The starting design is a nanobody modelled against Regulation of nuclear pre-mRNA domain-containing protein 2. It lies across a mostly helical surface, touching it with all three CDR loops and part of the framework. All structures and binding effects described here are model predictions, and experiments might show otherwise.

Target sequence: HSAAGGSLESTLNRKLQNVTNTMDSIQGLSTWCIDNKKYHSVIVRHWIKCLRKSDASHRLNLLYLANDVIQNCKRKNAIVYRTAFAEVLPDAFHSNRAARRTDHASYSCFCGSSGKCGHG

Starting nanobody: QVQLQESGGGLVQPGGSLRLSCAASGRINGRDILSWFRQAPGKEREFVATAGWSDLFSFYADSVQGRFTVSRDNAKNTVYLQMNSLKPEDTAVYYCAIFQLRPKQGQEAYWGQGTQVTVSS

Co-folded model of the target and the binder:
Amino acid sequence: HSAAGGSLESTLNRKLQNVTNTMDSIQGLSTWCIDNKKYHSVIVRHWIKCLRKSDASHRLNLLYLANDVIQNCKRKNAIVYRTAFAEVLPDAFHSNRAARRTDHASYSCFCGSSGKCGHG
Amino acid sequence: QVQLQESGGGLVQPGGSLRLSCAASGRINGRDILSWFRQAPGKEREFVATAGWSDLFSFYADSVQGRFTVSRDNAKNTVYLQMNSLKPEDTAVYYCAIFQLRPKQGQEAYWGQGTQVTVSS
């Protein structure tokens, strides 16, 4: 890998940490991912790393991102993303502790930043 | 505004099976998350499974992995939860929820009324 790959990784990590739970933010980053499709393996690898370190609210943002990339990759000739995400998505909800005792961790992931899923 | 209607709950013996349905009144967007949750008496509502945007986004709580299967019927705008090898611990009210993302506001959630599943001898 070249130094240009390192610059991409720095930019990518910043973008993943900063994506918000709005359609505009998610679609903006999705477009960037598709524009950089030749680095799809690096992009998806950093996505799962960021997801594992994130709280439930931000994990959901990252899941919306993955979905938007996958939905748009057919139209933008970026089908490699479907395969790359398929390899990591089963692990996205896995944790060493959740495998044993923590059913509620999955609930928090789908409640969003406001926690409104419990108010309904 | 999306309305959700669950059906298919009931009383079943341990080891038995049930199939829950969740019908949405409006068209489901490709970005929408459809999930199943459950709540037993005196406990917090907990995640069960998601029928996400595609086959790649079908996820399960560890407690139901391998026993429950989520699926979708696109023609009927309906999501299913097939529950096999049911245990007394699965006794709960089961809820369907849809989560929708807005352009500038955050996520919104809509919930069904729930359907009772009781697993007992």

Residues are numbered sequentially along each chain, not by an antibody scheme. In CDR1, R31 forms a salt bridge with target D68. CDR2 sets F57 and F59 against a hydrophobic patch that includes target I70, L89 and F93. CDR3 hydrogen-bonds to the backbone of target M23 and D24, while framework F37 and F47 rest on target Y107 and F110.

The first round changes Q to S at position 107, where the CDR3 glutamine hydrogen-bonds to target Y64. The prediction is essentially unchanged, and the start remains the running best. In a shifted pose, serine packs against Y64 and makes a backbone hydrogen bond with target N21, apparently an even trade.

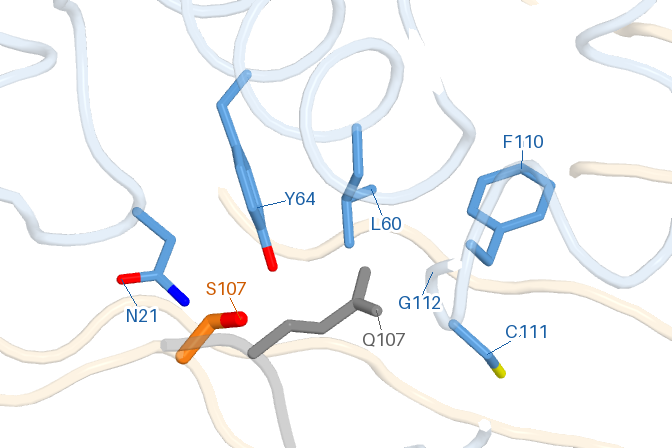
Q to S at position 107 near target N21 and Y64, with the old side chain gray, the new one orange and target residues blue. In every panel, a dashed line is a polar contact in that particular model; the text counts only contacts that most of the models share.

Round 2 changes W to Y at position 53, L to R at 56 and F to M at 99. The original residues touch target N67, R82 and A86, and F110, respectively. The calculation strongly disfavors the variant. No reliable pose emerges, so repulsion between the new arginine and target R82 is only a possible cause.

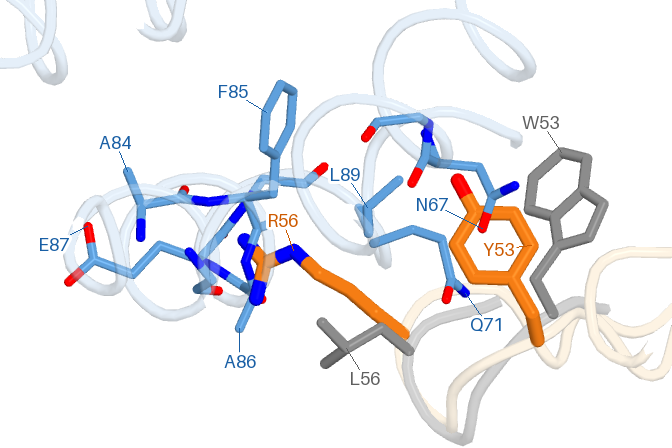
W to Y at 53 and L to R at 56, laid onto the earlier pose near target N67, R82 and A86.

Round 3 pairs W to K at position 53, next to target N67, with L to E at 101, where the CDR3 leucine packs against target N21, M23 and Y64. This variant comes out far behind in the prediction. Its placement is uncertain, but putting charges at two packing positions plausibly carries a desolvation cost.

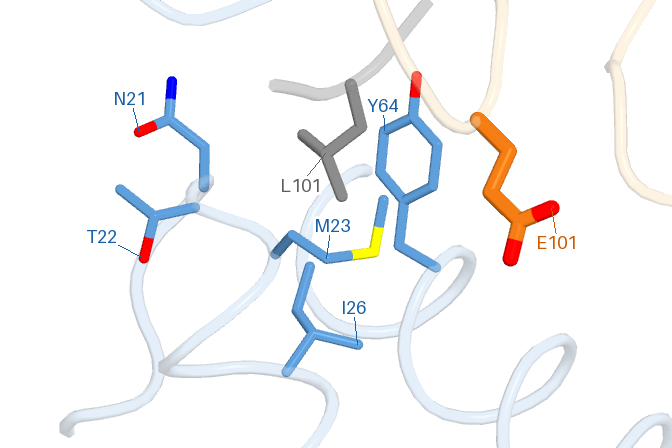
L to E at 101, laid onto the earlier pose near target N21, M23 and Y64.

Round 4 changes L to I at position 56, F to W at 59 and L to M at 101. The old side chains meet target R82 and A86, L89 and F93, and N21, M23 and Y64, respectively. The set is predicted to diminish binding. All three remain hydrophobic, so shape may matter, though the model offers no dependable pose to check.

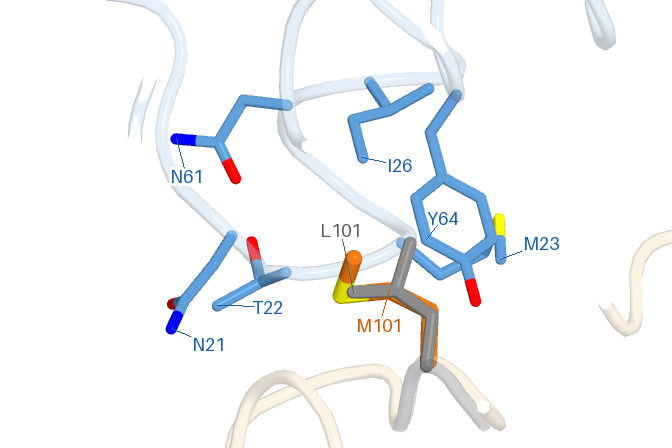
L to M at 101 near target M23, I26 and Y64.

Round 5 combines R to L at position 31, L to E at 101 and P to A at 103. R31 pairs with target D68, L101 lies against target M23 and Y64, and P103 bonds to the backbone of target M23 and D24. Predicted binding falls sharply. The pose is again unresolved, and the glutamate shared with round 3 is a suspect but is not isolated.

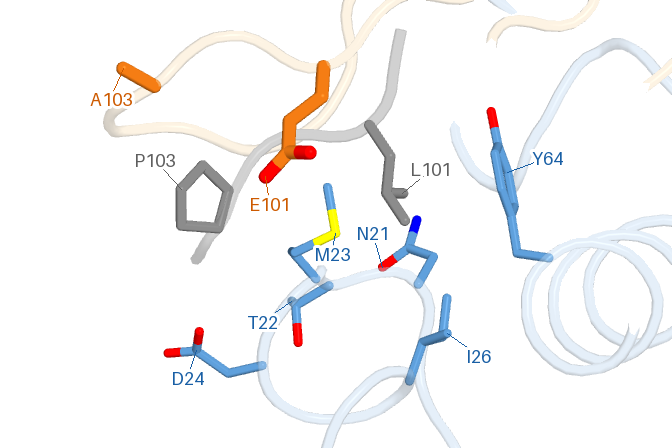
L to E at 101 and P to A at 103, laid onto the earlier pose near target M23, D24 and Y64.

Round 6 changes R to N at position 31, P to R at 103 and Q to S at 107, residues that contact target D68, M23 and D24, and Y64, respectively. The variant comes out far ahead in the prediction and becomes the running best. R103 keeps the backbone bonds and adds packing and a salt bridge to target D24, S107 bonds to target N21 and Y64, and N31 only grazes the surface. Since serine alone changed little, the gain probably involves the other mutations, with the new charge pair a likely contributor.

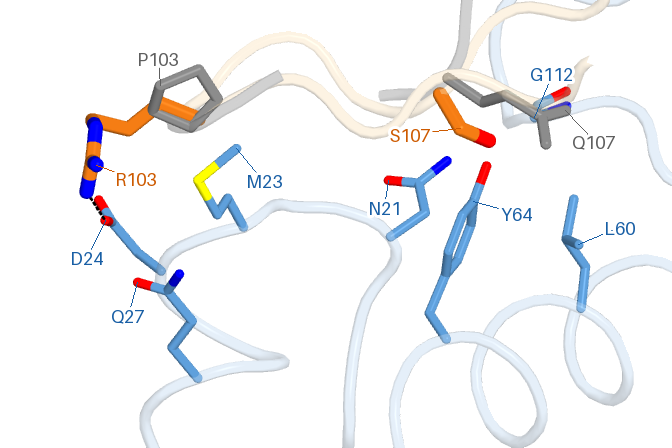
Q to S at 107 and P to R at 103 near target N21, D24 and Y64.

Round 7 changes G to F at position 52, W to S at 53 and F to D at 99. The glycine hardly reaches target N67, the tryptophan contacts N67 and Q71, and the phenylalanine touches target L60, Y64 and F110. The calculation favors the set, and all three are carried forward. As the pose shifts, F52 packs against target L63, A66, N67, L89 and F93, S53 hydrogen-bonds to N67, and D99 bonds to target S108. Filling the hydrophobic space beside the glycine may be the main benefit, although no variant separates the three.

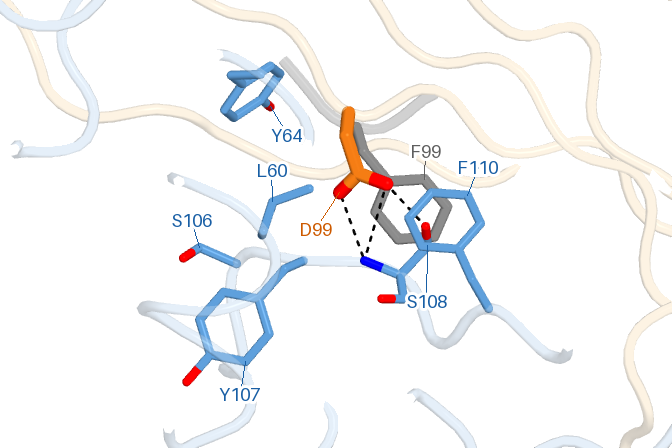
F to D at 99 near target L60, Y64 and S108, with the old binder laid onto the new pose.

Round 8 changes S to T at position 53, which contacts target N67 and I70, and L to V at 101, which packs against target T22, M23, I26 and Y64. The pair is predicted to diminish binding greatly. Threonine loses the hydrogen bonds to N67, and valine no longer reaches I26. Both branch close to the backbone, which may suit these sites poorly.

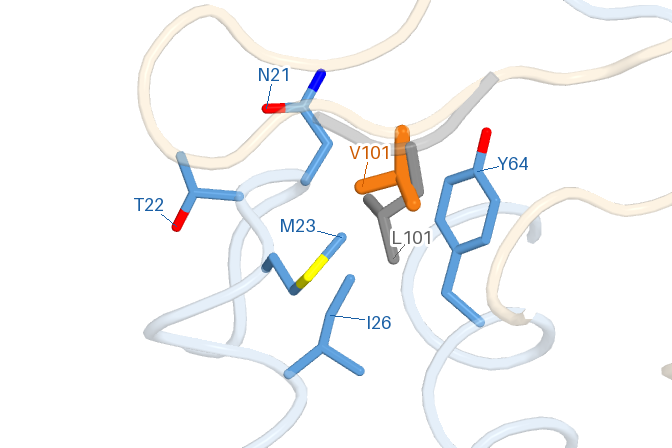
L to V at 101 near target T22, M23, I26 and Y64.

Round 9 changes D to P at position 55, a CDR2 residue with no stable target contact. This mutation is predicted to boost binding and joins the running best. Proline makes no stable contact either, but the pose adjusts so that F52 meets target I70, S53 meets Q71 and N31 meets M23, while some other contacts lapse. The effect appears indirect, perhaps through a stiffer loop.

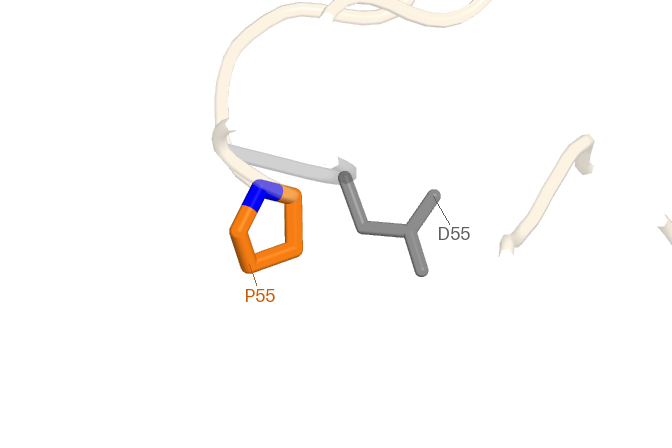
D to P at 55, with no target residue close enough to draw.

Round 10 changes E to F at position 108, which has no lasting contact, and A to G at 109, which brushes target S108. The calculation shows no clear preference, and neither is kept. Both new residues stay largely off the target, which probably explains the indifference.

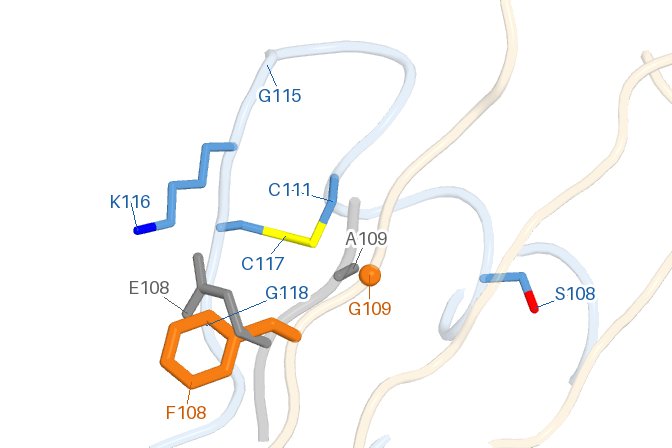
A to G at 109 and E to F at 108 near target S108, C111 and C117.

Round 11 changes F to N at position 59, R to N at 102 and S to T at 107. F59 packs against target L89 and F93, R102 bonds to the backbone of target M23, and S107 contacts target N21 and Y64. The result is far behind in the prediction. N102 retains its backbone bond, but N59 loses L89, and T107 loses both the Y64 packing and the backbone bond to N21. A polar amide is probably a poor partner for the hydrophobic patch.

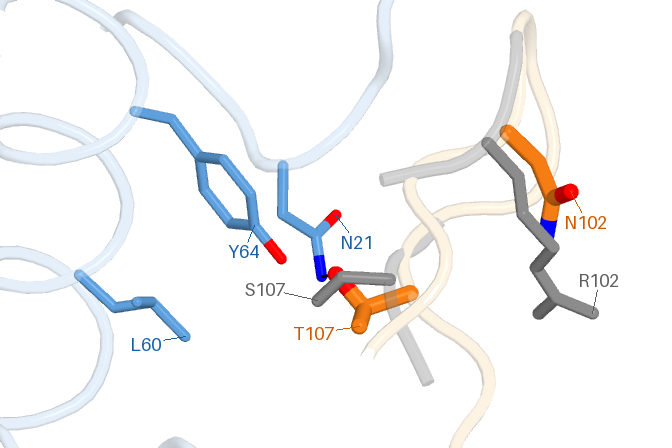
S to T at 107 and R to N at 102 near target N21, L60 and Y64.

Round 12 changes G to L at position 30, F to L at 59 and A to H at 109. G30 bonds through its backbone to target N67 and Q71, F59 rests on target L89 and F93, and A109 skims target S108. The calculation disfavors this combination. L30 preserves the bonds and H109 makes no stable contact, while L59 trades L89 for target L63. Leucine may cover the patch less well than a flat ring.

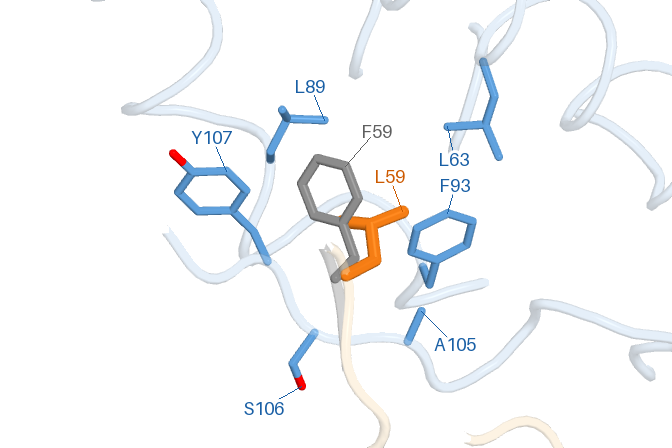
F to L at 59 near target L63, L89 and F93, with the old binder laid onto the new pose.

Round 13 changes S to D at position 54, which lightly touches target I70, and L to D at 56, which by now has no stable contact. The pair comes out ahead in the prediction and enters the running best. Both aspartates form salt bridges with target R82, and D54 also packs against I70. Charge complementarity at the edge of the patch is the likely reason.

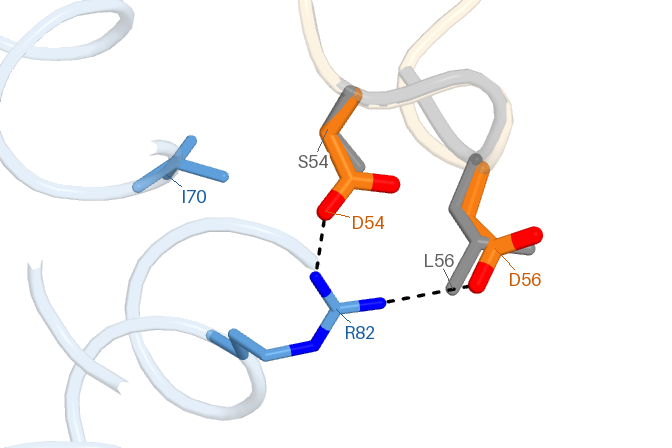
S to D at 54 and L to D at 56 near target I70 and R82.

Round 14 changes N to T at position 31, which contacts target M23 and D68, and L to F at 101, which sits against target T22, M23, I26 and Y64. A large drop in binding is predicted. T31 gives up the hydrogen bond to D68. F101 keeps the leucine's partners, but R102 and R103 lose their backbone bonds to the target, suggesting that the larger ring displaces CDR3.

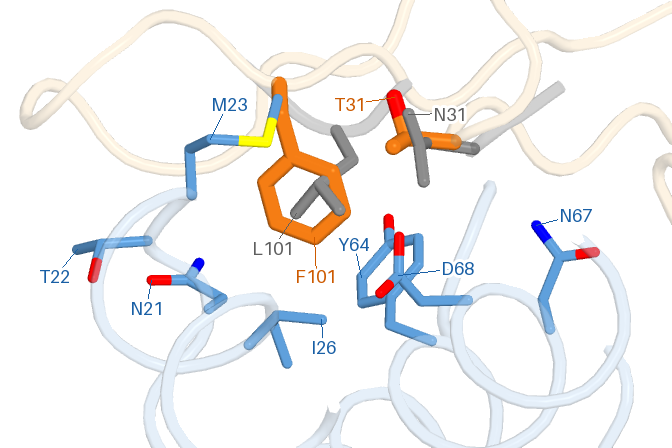
L to F at 101 and N to T at 31 near target M23, I26, Y64 and D68.

Round 15 changes D to G at position 54, Q to R at 100 and G to P at 106. D54 engages target I70 and R82, whereas Q100 only skirts target Y64, and G106 target N21 and T22. The variant is heavily disfavored by the calculation. R100 gains a backbone bond to Y64 and P106 adds no contact, while G54 loses both the salt bridge and the packing. Those losses, along with G30's bonds to target N67 and Q71, may explain the decline.

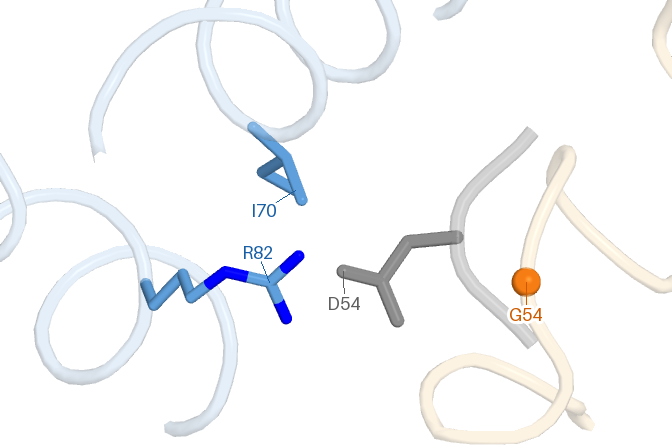
D to G at 54 near target I70 and R82.

Round 16 changes D to P at position 32, which is in faint contact with target N67, and F to M at 59, which covers target L89, P90 and F93. The prediction puts this pair far behind. M59 reaches target L63 and keeps F93 but loses L89 and P90. P32 still only brushes N67, yet G30 and N31 lose contacts, so the proline may distort CDR1.

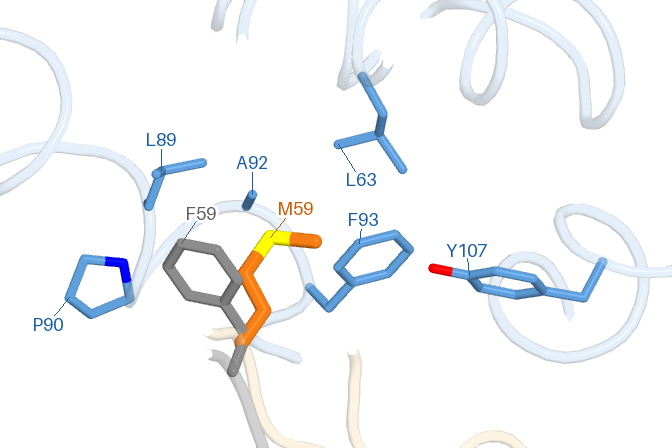
F to M at 59 near target L63, L89, P90 and F93.

Round 17 changes F to S at position 52, where the ring packs against target L63, A66, N67, I70 and L89, and Q to Y at 100, which scarcely meets target Y64. Binding is predicted to diminish sharply. The model cannot place the variant with confidence, but serine would presumably leave the hydrophobic space empty.

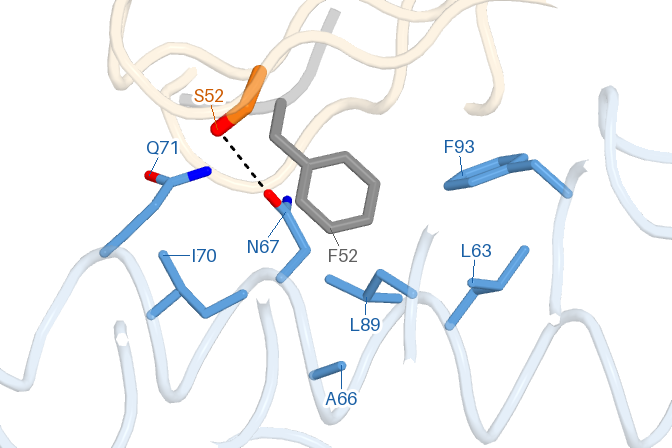
F to S at 52 near target L63, A66, I70 and L89.

The overall best is the round 13 design, which carries the mutations of rounds 6, 7, 9 and 13. It comes out far ahead of the start in the prediction, with a confidently modelled interface.

Final nanobody: QVQLQESGGGLVQPGGSLRLSCAASGRINGNDILSWFRQAPGKEREFVATAFSDPDFSFYADSVQGRFTVSRDNAKNTVYLQMNSLKPEDTAVYYCAIDQLRRKQGSEAYWGQGTQVTVSS

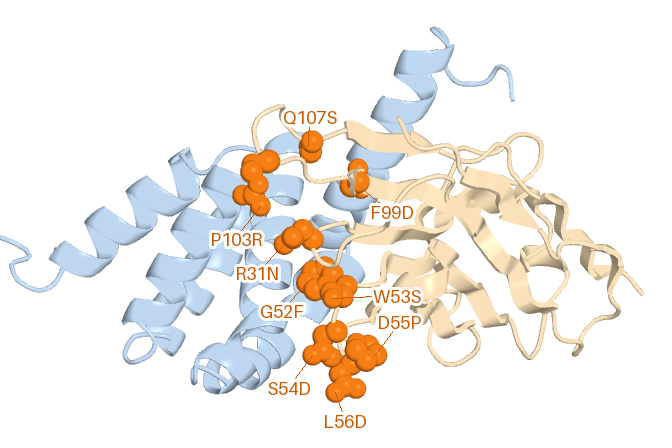
The final complex, with the target pale blue, the binder pale orange and side chains that differ from the start as orange spheres.

The predictions favor a binder that covers the target's hydrophobic patch around L63, I70, L89 and F93 with phenylalanines at positions 52, 57 and 59. They also favor complementary charges at the margins: aspartates at 54 and 56 for target R82, and basic residues at 103 and 104 for target D24. Leucine at 101 appears to fit against target M23, I26 and Y64 while preserving the neighboring backbone bonds. Small residues at binder positions 30, 31, 53 and 107 supply hydrogen bonds to target N67, D68, Q71 and N21, and proline at 55 seems to support CDR2 without touching the target.

The calculations argue against replacing F52, F59 or L101, even with hydrophobic alternatives at the latter two, and against removing the acidic partners of target R82. Each of these cautions rests on mutations made in combination, so the cost of any one remains an inference.